Target, a NUDIX domain-containing protein from Acidobacteriota: MGAARIPQHALPLQVAAVCYRRRGPAVEFLLVNTNGGGKWTFPKGDPESNLSHGQAAEREAREEAGVSGRIEPRHFCLYIHSKGVFWKPPGVREYVIKAFLLEVEQAEEPHEASRNPTWFSPEETKKTLAKGREVKYAHELQAVVDRALEKIGAAQAAAAP

Starting minibinder: MSENYTKEDFEKALKDGKDAIEKALKNGEDADETLFDLVEEFEKKVPDNPYAIYEFFKGLQKFLRAKQ

Folding the sequences together gives this model.
């Protein structure tokens, strides 16, 4: 029975950069603090009409985390994310997020230094993303990490001599 | 321009997408690439409805994972 039904209203769209780097055989992910929320998330924000969604995600990584590099032009995942809103019961708003994979090549001081960009191992990334969130949203974010690891692993295998 | 989209249109698109993924698997093609090609084509039909696009993606992803 559980076929999806057409939603009665569109949720707003945002884009996220899932930023990673290699440390020998290991992979690390970059997270930032949410503004005022005390939670961790991927760099993300609204799309812009003059940028592709991948370009917008790349811009968010640069602005919030001070990182840039090689972004995959095709998103690898979509997920649902919540924000707290003060004016609306039950106090949350949902967004659909397109996630793009970005291999970090350069790092500098972010425009939004208060976002506290920090690197985590894959397991610490999943734990950190889950902290302070309802289970369904934590699971969405953890699935993004798992999917990212699959894509990173596939790209590594394809590039091997 | 966005197009009007019914529940029946969504269900047909999802069924057709599952059939395409199954065909890609049978032919030894990259089913993951096929999945995202389908999501991109679906997005062109409902660009103003990100939640429908998300549901389409999740439906295809669940199907593909069940086949692997």

All structures here were computed, and every effect on binding is a prediction drawn from them, not a measurement.

## Step 1: N49L

Binder N49, in a loop, only grazed target I6, P7, H9 and A10. The N49L variant was predicted to be about as able to bind as its parent, the starting design. Leucine found no lasting contact, and binder F10 came off target A4. This position probably offered a hydrophobic side chain little to settle against, and the swap was not kept.

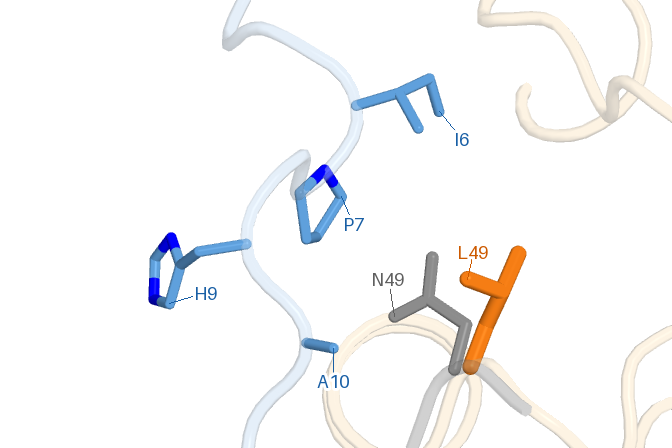
N49L near target I6, P7, H9 and A10, with the old side chain in gray, the new one in orange and target residues in blue. Here and below, any dashes link polar atoms that lie close in one sampled model; the text goes by what most predictions agree on, which may be fewer bonds.

## Step 2: F36Y

In the binder's second helix, F36 lay against target R74, H75 and F76. Here is what F36Y did in the model: it lowered affinity. The binder shifted, and the tyrosine met target F76, C77, L78 and R147. Binder D30 and E33 gained salt bridges to target R147, and E33 another to K151, but binder P50 left target L13 and V96, and binder F10 left target A4. The added hydroxyl may have fitted poorly in the original site, forcing a move that the new charge pairs did not repay.

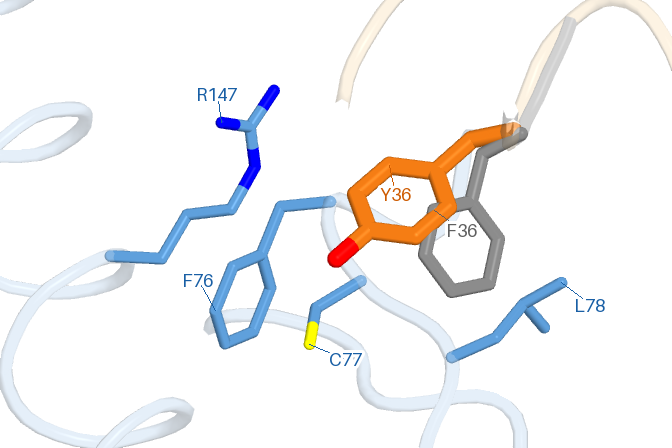
F36Y with target F76, C77, L78 and R147, the old binder superimposed on the new pose.

## Step 3: E43P

Binder E43, also in the second helix, formed a salt bridge with target K98. What E43P did, basically, was reduce predicted binding. The variant could not be placed reliably on the target. Proline removes the charge and tends to break helices, and either effect could have been responsible.

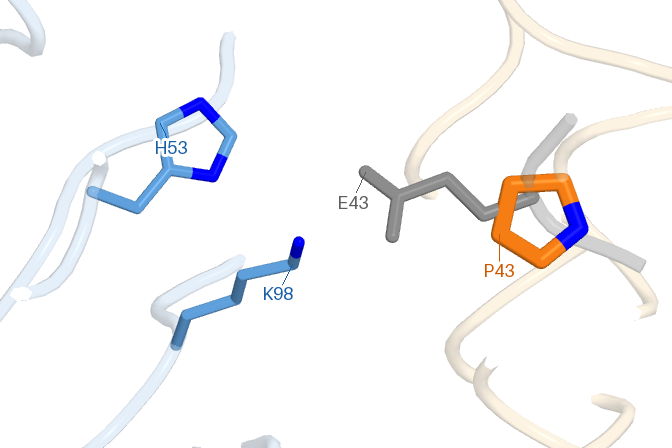
E43P with target H53 and K98.

## Step 4: Q61L

Binder Q61, in the third helix, made only glancing contact with target R147. Relative to the parent, Q61L greatly weakened the modeled association, and no dependable binding arrangement emerged. Leucine may be a poor neighbor for the charged arginine, but so faint an original contact does not explain the size of the loss.

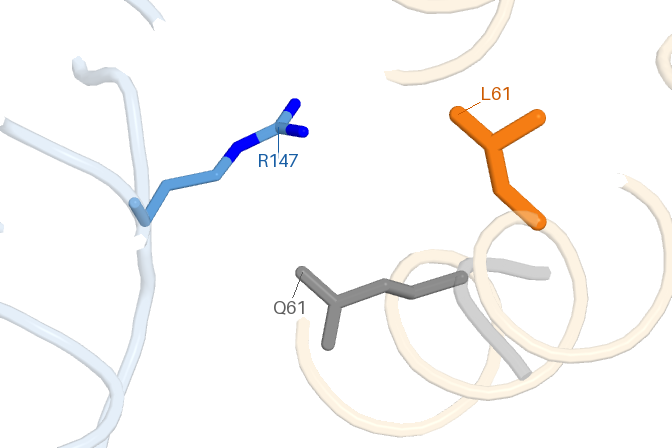
Q61L near target R147, with the variant superimposed on the parent's pose.

## Step 5: Y54W

From the binder's third helix, Y54 rested on target L78, Y79, I80, V96 and E140, and hydrogen-bonded to E140. The Y54W variant was predicted to be less able to bind. Tryptophan kept the hydrophobic partners and a hydrogen bond to E140, but no longer packed against that glutamate. Binder K58 gained a salt bridge to it, and binder K7 replaced F10 on target A4. The larger ring probably fitted this surface less well, despite the similar contacts.

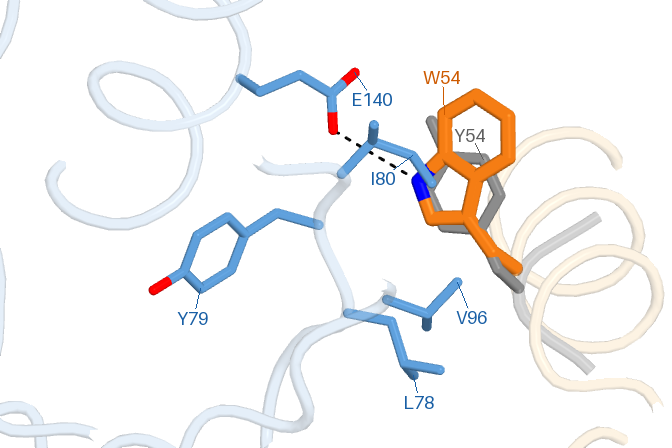
Y54W with target L78, Y79, I80, V96 and E140.

## Step 6: Y5T

Binder Y5, in the N-terminal loop, brushed target I6. As for what Y5T did, it left computed affinity about unchanged. Threonine touched I6 just as lightly, while binder F36 picked up target R147 and binder F10 lost target A4. The aromatic ring seemed to contribute little here, and the parent stayed as it was.

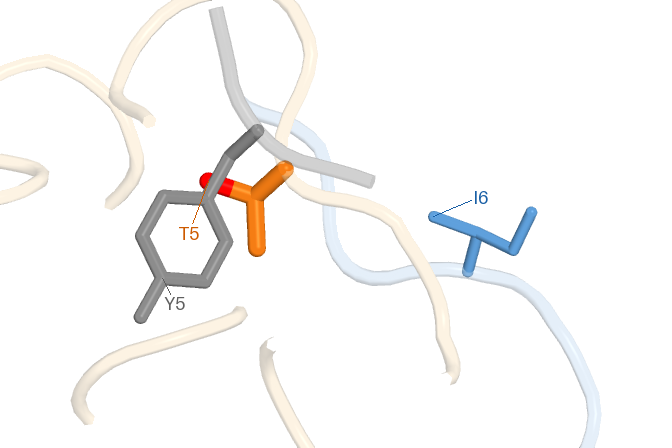
Y5T beside target I6.

## Step 7: E40K

Binder E40, in the second helix, made a salt bridge with target R74. In essence, E40K sharply reduced predicted binding. The model gave no trustworthy placement for this variant. Reversing the charge probably turned an attraction to the arginine into a repulsion.

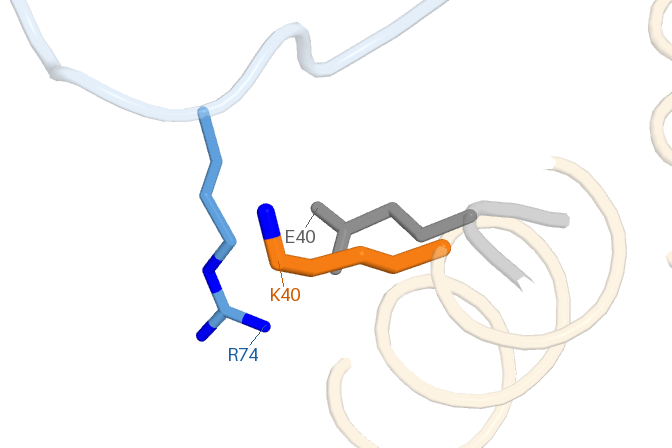
E40K beside target R74.

## Step 8: E40D

This swap shortened binder E40, a salt-bridge partner of target R74, by one carbon. Relative to the parent, E40D hardly altered the predicted association. Aspartate kept the bridge, although binder F10 lost target A4. Charge appeared to matter more than reach at this position. The parent retained its glutamate.

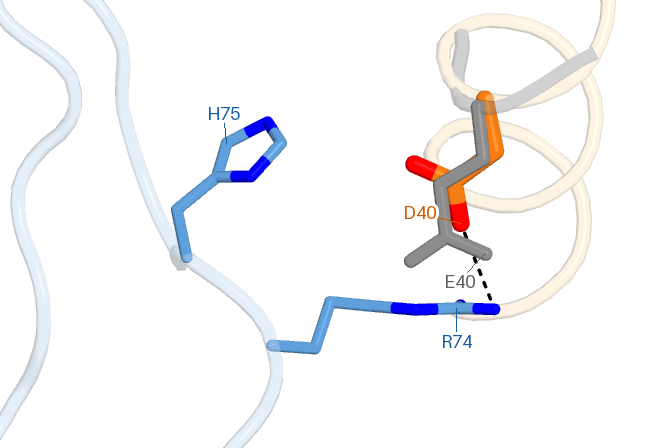
E40D with target R74 and H75.

## Step 9: E40Q

The same binder glutamate facing target R74 became a neutral amide of similar size. The E40Q variant was expected to be less able to bind. Glutamine still lay against R74 and hydrogen-bonded to it, but the salt bridge was gone. Binder F36 traded target R74 for R147, binder E33 paired with target K151, and binder F10 and Y51 lost target A4 and I80, respectively. Together, the swaps at position 40 suggested a need for negative charge: another acid was tolerated, an amide was costly and a base was far more so.

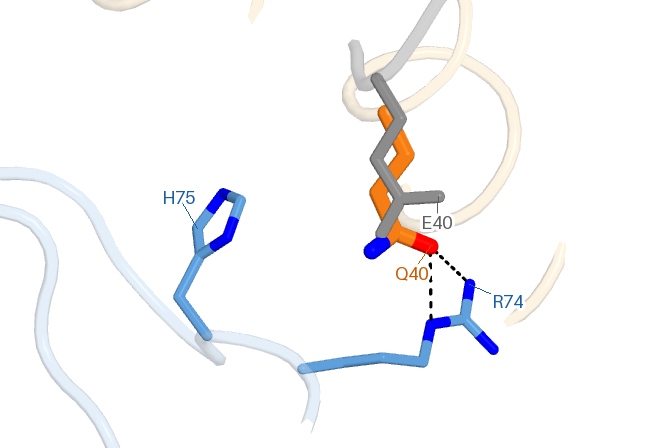
E40Q with target R74 and H75.

## Step 10: D48H

Binder D48 sat in a loop, just within reach of target A10. Here is what D48H did to predicted affinity: it kept it about level. Histidine made no consistent contact with the target, and the rest of the interface held. The position was probably too peripheral to matter, and the swap was set aside.

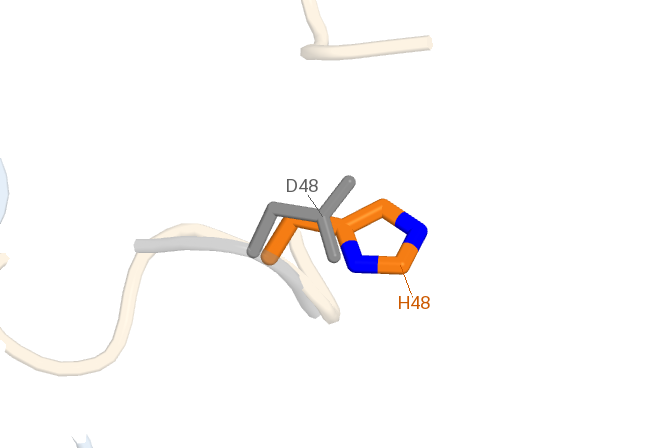
D48H, with no target residue close enough to be drawn.

## Step 11: D32M, I53A and Y54F

In the binder's second helix, D32 formed salt bridges with target R147 and K151. In its third, I53 skimmed target L78, while Y54 covered target L78, Y79, I80 and V96 and hydrogen-bonded to E140. What D32M, I53A and Y54F did together was reduce predicted binding. No reliable complex was obtained. The lost charge, the smaller side chain at 53 and the missing hydroxyl could each have contributed, and their effects could not be separated.

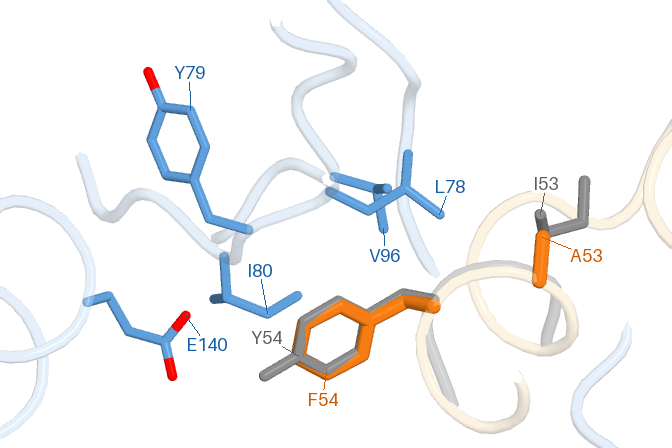
Y54F and I53A with target L78, Y79, I80, V96 and E140.

## Step 12: F57Y

Binder F57, in the third helix, sat against target C77 and L78. Relative to the parent, still the starting design, F57Y strengthened the predicted association. Tyrosine kept both contacts. Binder K58 gained a salt bridge to target E140 and binder K7 replaced F10 on target A4, while binder D32 and Y51 lost target R147 and I80, respectively. A hydroxyl may suit the polar surroundings of this strand, though no hydrogen bond from it was seen. This variant became the parent.

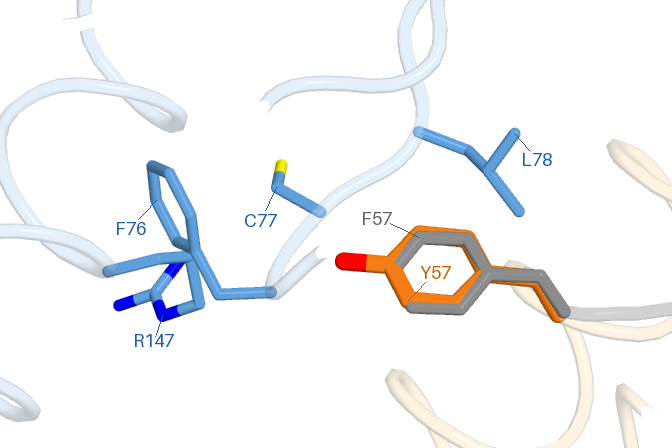
F57Y with target F76, C77, L78 and R147.

## Step 13: E55L

Binder E55, in the third helix, had no stable contact with the target. The E55L variant was predicted to be better able to bind. Leucine had no stable target contact either, but binder Y51 returned to target I80. Leucine favors helices and may have steadied this one, although the contacts alone do not establish a cause. The swap was carried forward with F57Y.

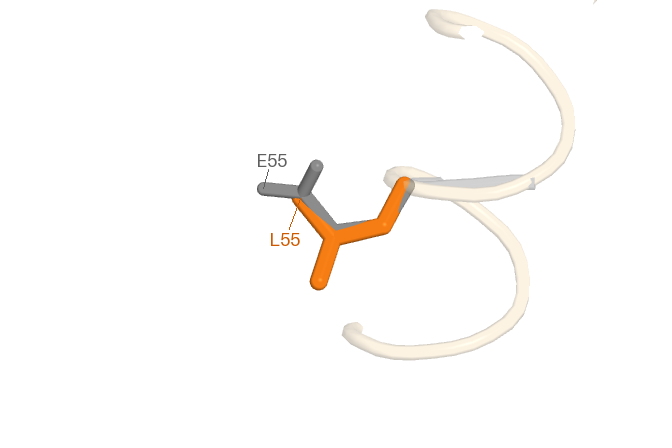
E55L, with no target residue near enough to show.

## Step 14: K7E, F36I and D37S

Binder K7, in the first helix, lay against target A4, their backbones joined by a hydrogen bond. In the second helix, binder F36 contacted target R74, H75 and F76, and binder D37 formed a salt bridge with R74. Here is what K7E, F36I and D37S did together: they raised computed affinity.

Binder E7 kept the backbone bond and touched target I6 as well as A4. Isoleucine retained the phenylalanine's partners, and serine hydrogen-bonded to target R74. Binder Y5 gained a backbone hydrogen bond with target I6, and binder E8 settled on target A3, although binder D32 came near the like-charged target E150. A closer hold on the target's N-terminal loop may have helped, but no single swap could be credited. All three passed into the new parent.

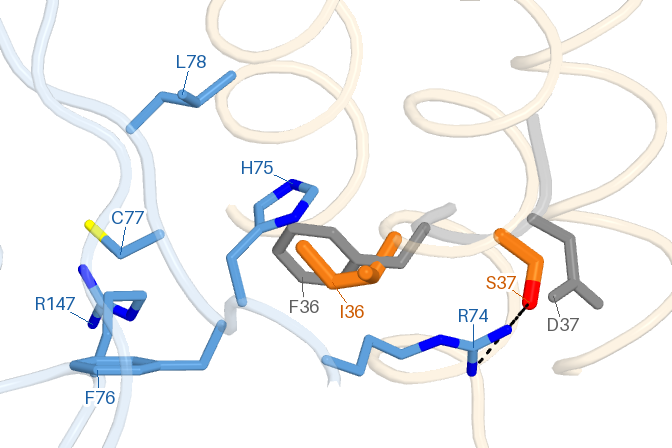
F36I and D37S with target R74, H75, F76, C77, L78 and R147.

## Step 15: Y51E

Early in the binder's third helix, Y51 leaned on target H9, L11 and I80. What Y51E did, basically, was leave predicted binding as it was. Glutamate kept H9 and L11 but lost I80. Binder Y5 also lost its backbone bond to target I6, and binder E8 left target A3. The ring was apparently dispensable in this parent, but the swap brought no clear gain and was not kept.

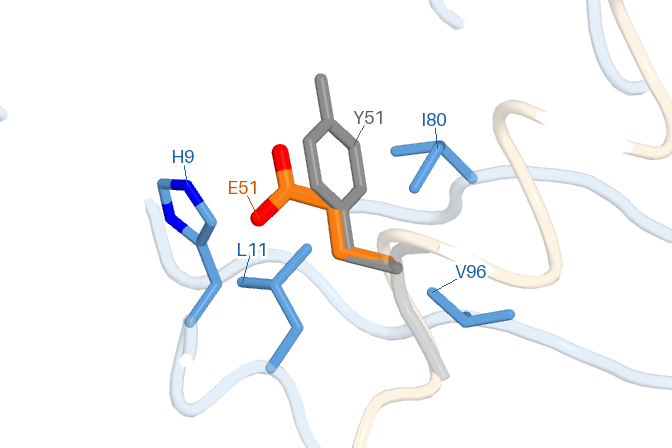
Y51E with target H9, L11, I80 and V96.

## Step 16: Q61E

Binder Q61 still only grazed target R147. Relative to the parent, Q61E left the modeled association about the same. Glutamate formed a salt bridge with R147, perhaps gaining no more than it cost to strip water from the two charges. Taken with Q61L, this suggested that polarity mattered more here than charge. The parent kept its glutamine.

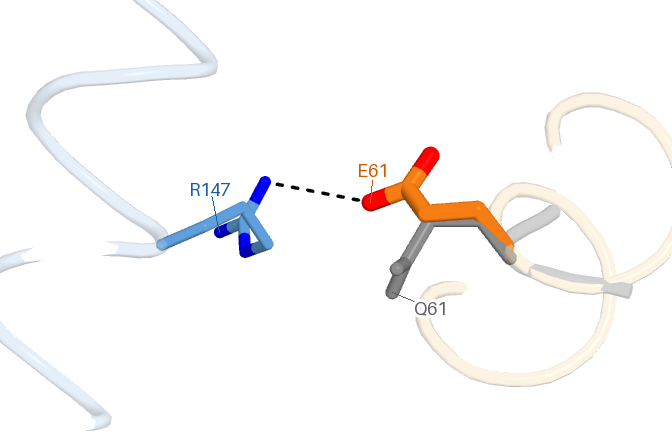
Q61E beside target R147.

## Step 17: I53T

Binder I53, in the third helix, lightly touched target L78. The I53T variant was predicted to bind about as well as the parent. Threonine made the same marginal contact, and binder E8 lost target A3. A large hydrophobic side chain did not seem essential here, and the swap was not adopted.

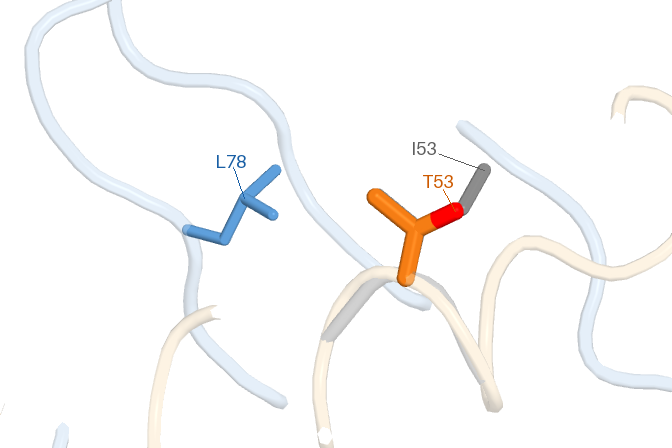
I53T beside target L78.

## Step 18: N4Y

Binder N4, in the N-terminal loop, had no persistent partner on the target. As for N4Y, it kept predicted affinity roughly unchanged. Tyrosine just reached target R5, probably burying too little surface to help. The parent was retained.

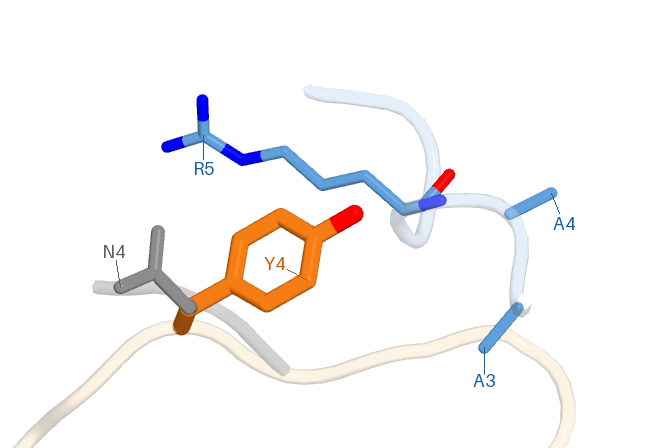
N4Y with target A3, A4 and R5.

## The resulting design

The best design came from step 14 and carried K7E, F36I, D37S, E55L and F57Y. It was predicted to bind far better than the starting design, and its interface was modeled with confidence.

Final sequence: MSENYTEEDFEKALKDGKDAIEKALKNGEDADETLISLVEEFEKKVPDNPYAIYLFYKGLQKFLRAKQ

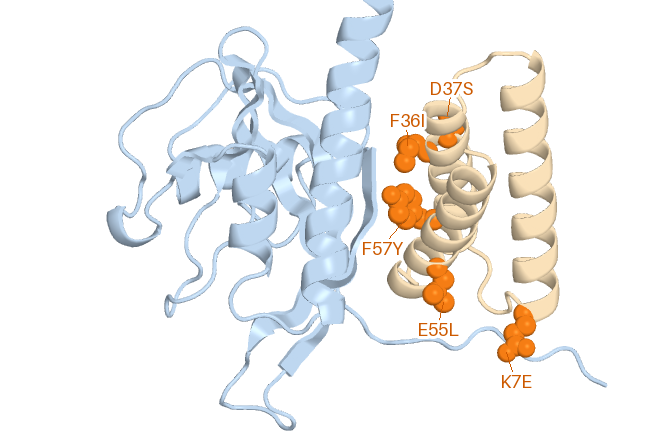
The whole final complex, with the target in pale blue, the binder in pale orange and side chains that differ from the start as orange spheres.

## What this target wants from a binder

The predictions favored well-fitted packing along the target strand from F76 to I80. Binder Y54 covered target L78 to I80 and V96 while hydrogen-bonding to E140, and tyrosine did better there than tryptophan. At binder position 57, over target C77 and L78, tyrosine was preferred to phenylalanine. Binder position 36 accommodated phenylalanine or isoleucine against target R74 to F76, though isoleucine was tested only alongside other swaps. Binder P50 extended the packing to target L13 and V96.

Around that patch, the models favored acids facing the target's basic residues: glutamate or aspartate at binder position 40 for target R74, and probably glutamate at 43 for target K98, where only proline was tried. Binder position 61, near target R147, suited a polar side chain, either glutamine or glutamate. Leucine at binder position 55 helped without steady target contact. Binder E7, I36 and S37 helped as a set, accompanied by closer contact with the target's N-terminal loop. Binder positions 4, 5, 48, 49, 51 and 53 tolerated the single swaps tried, without gain.

The predictions argued against removing or reversing the charge at binder position 40, and against proline at 43, leucine at 61, tyrosine at 36 and tryptophan at 54. An extra salt bridge did not by itself ensure better predicted binding.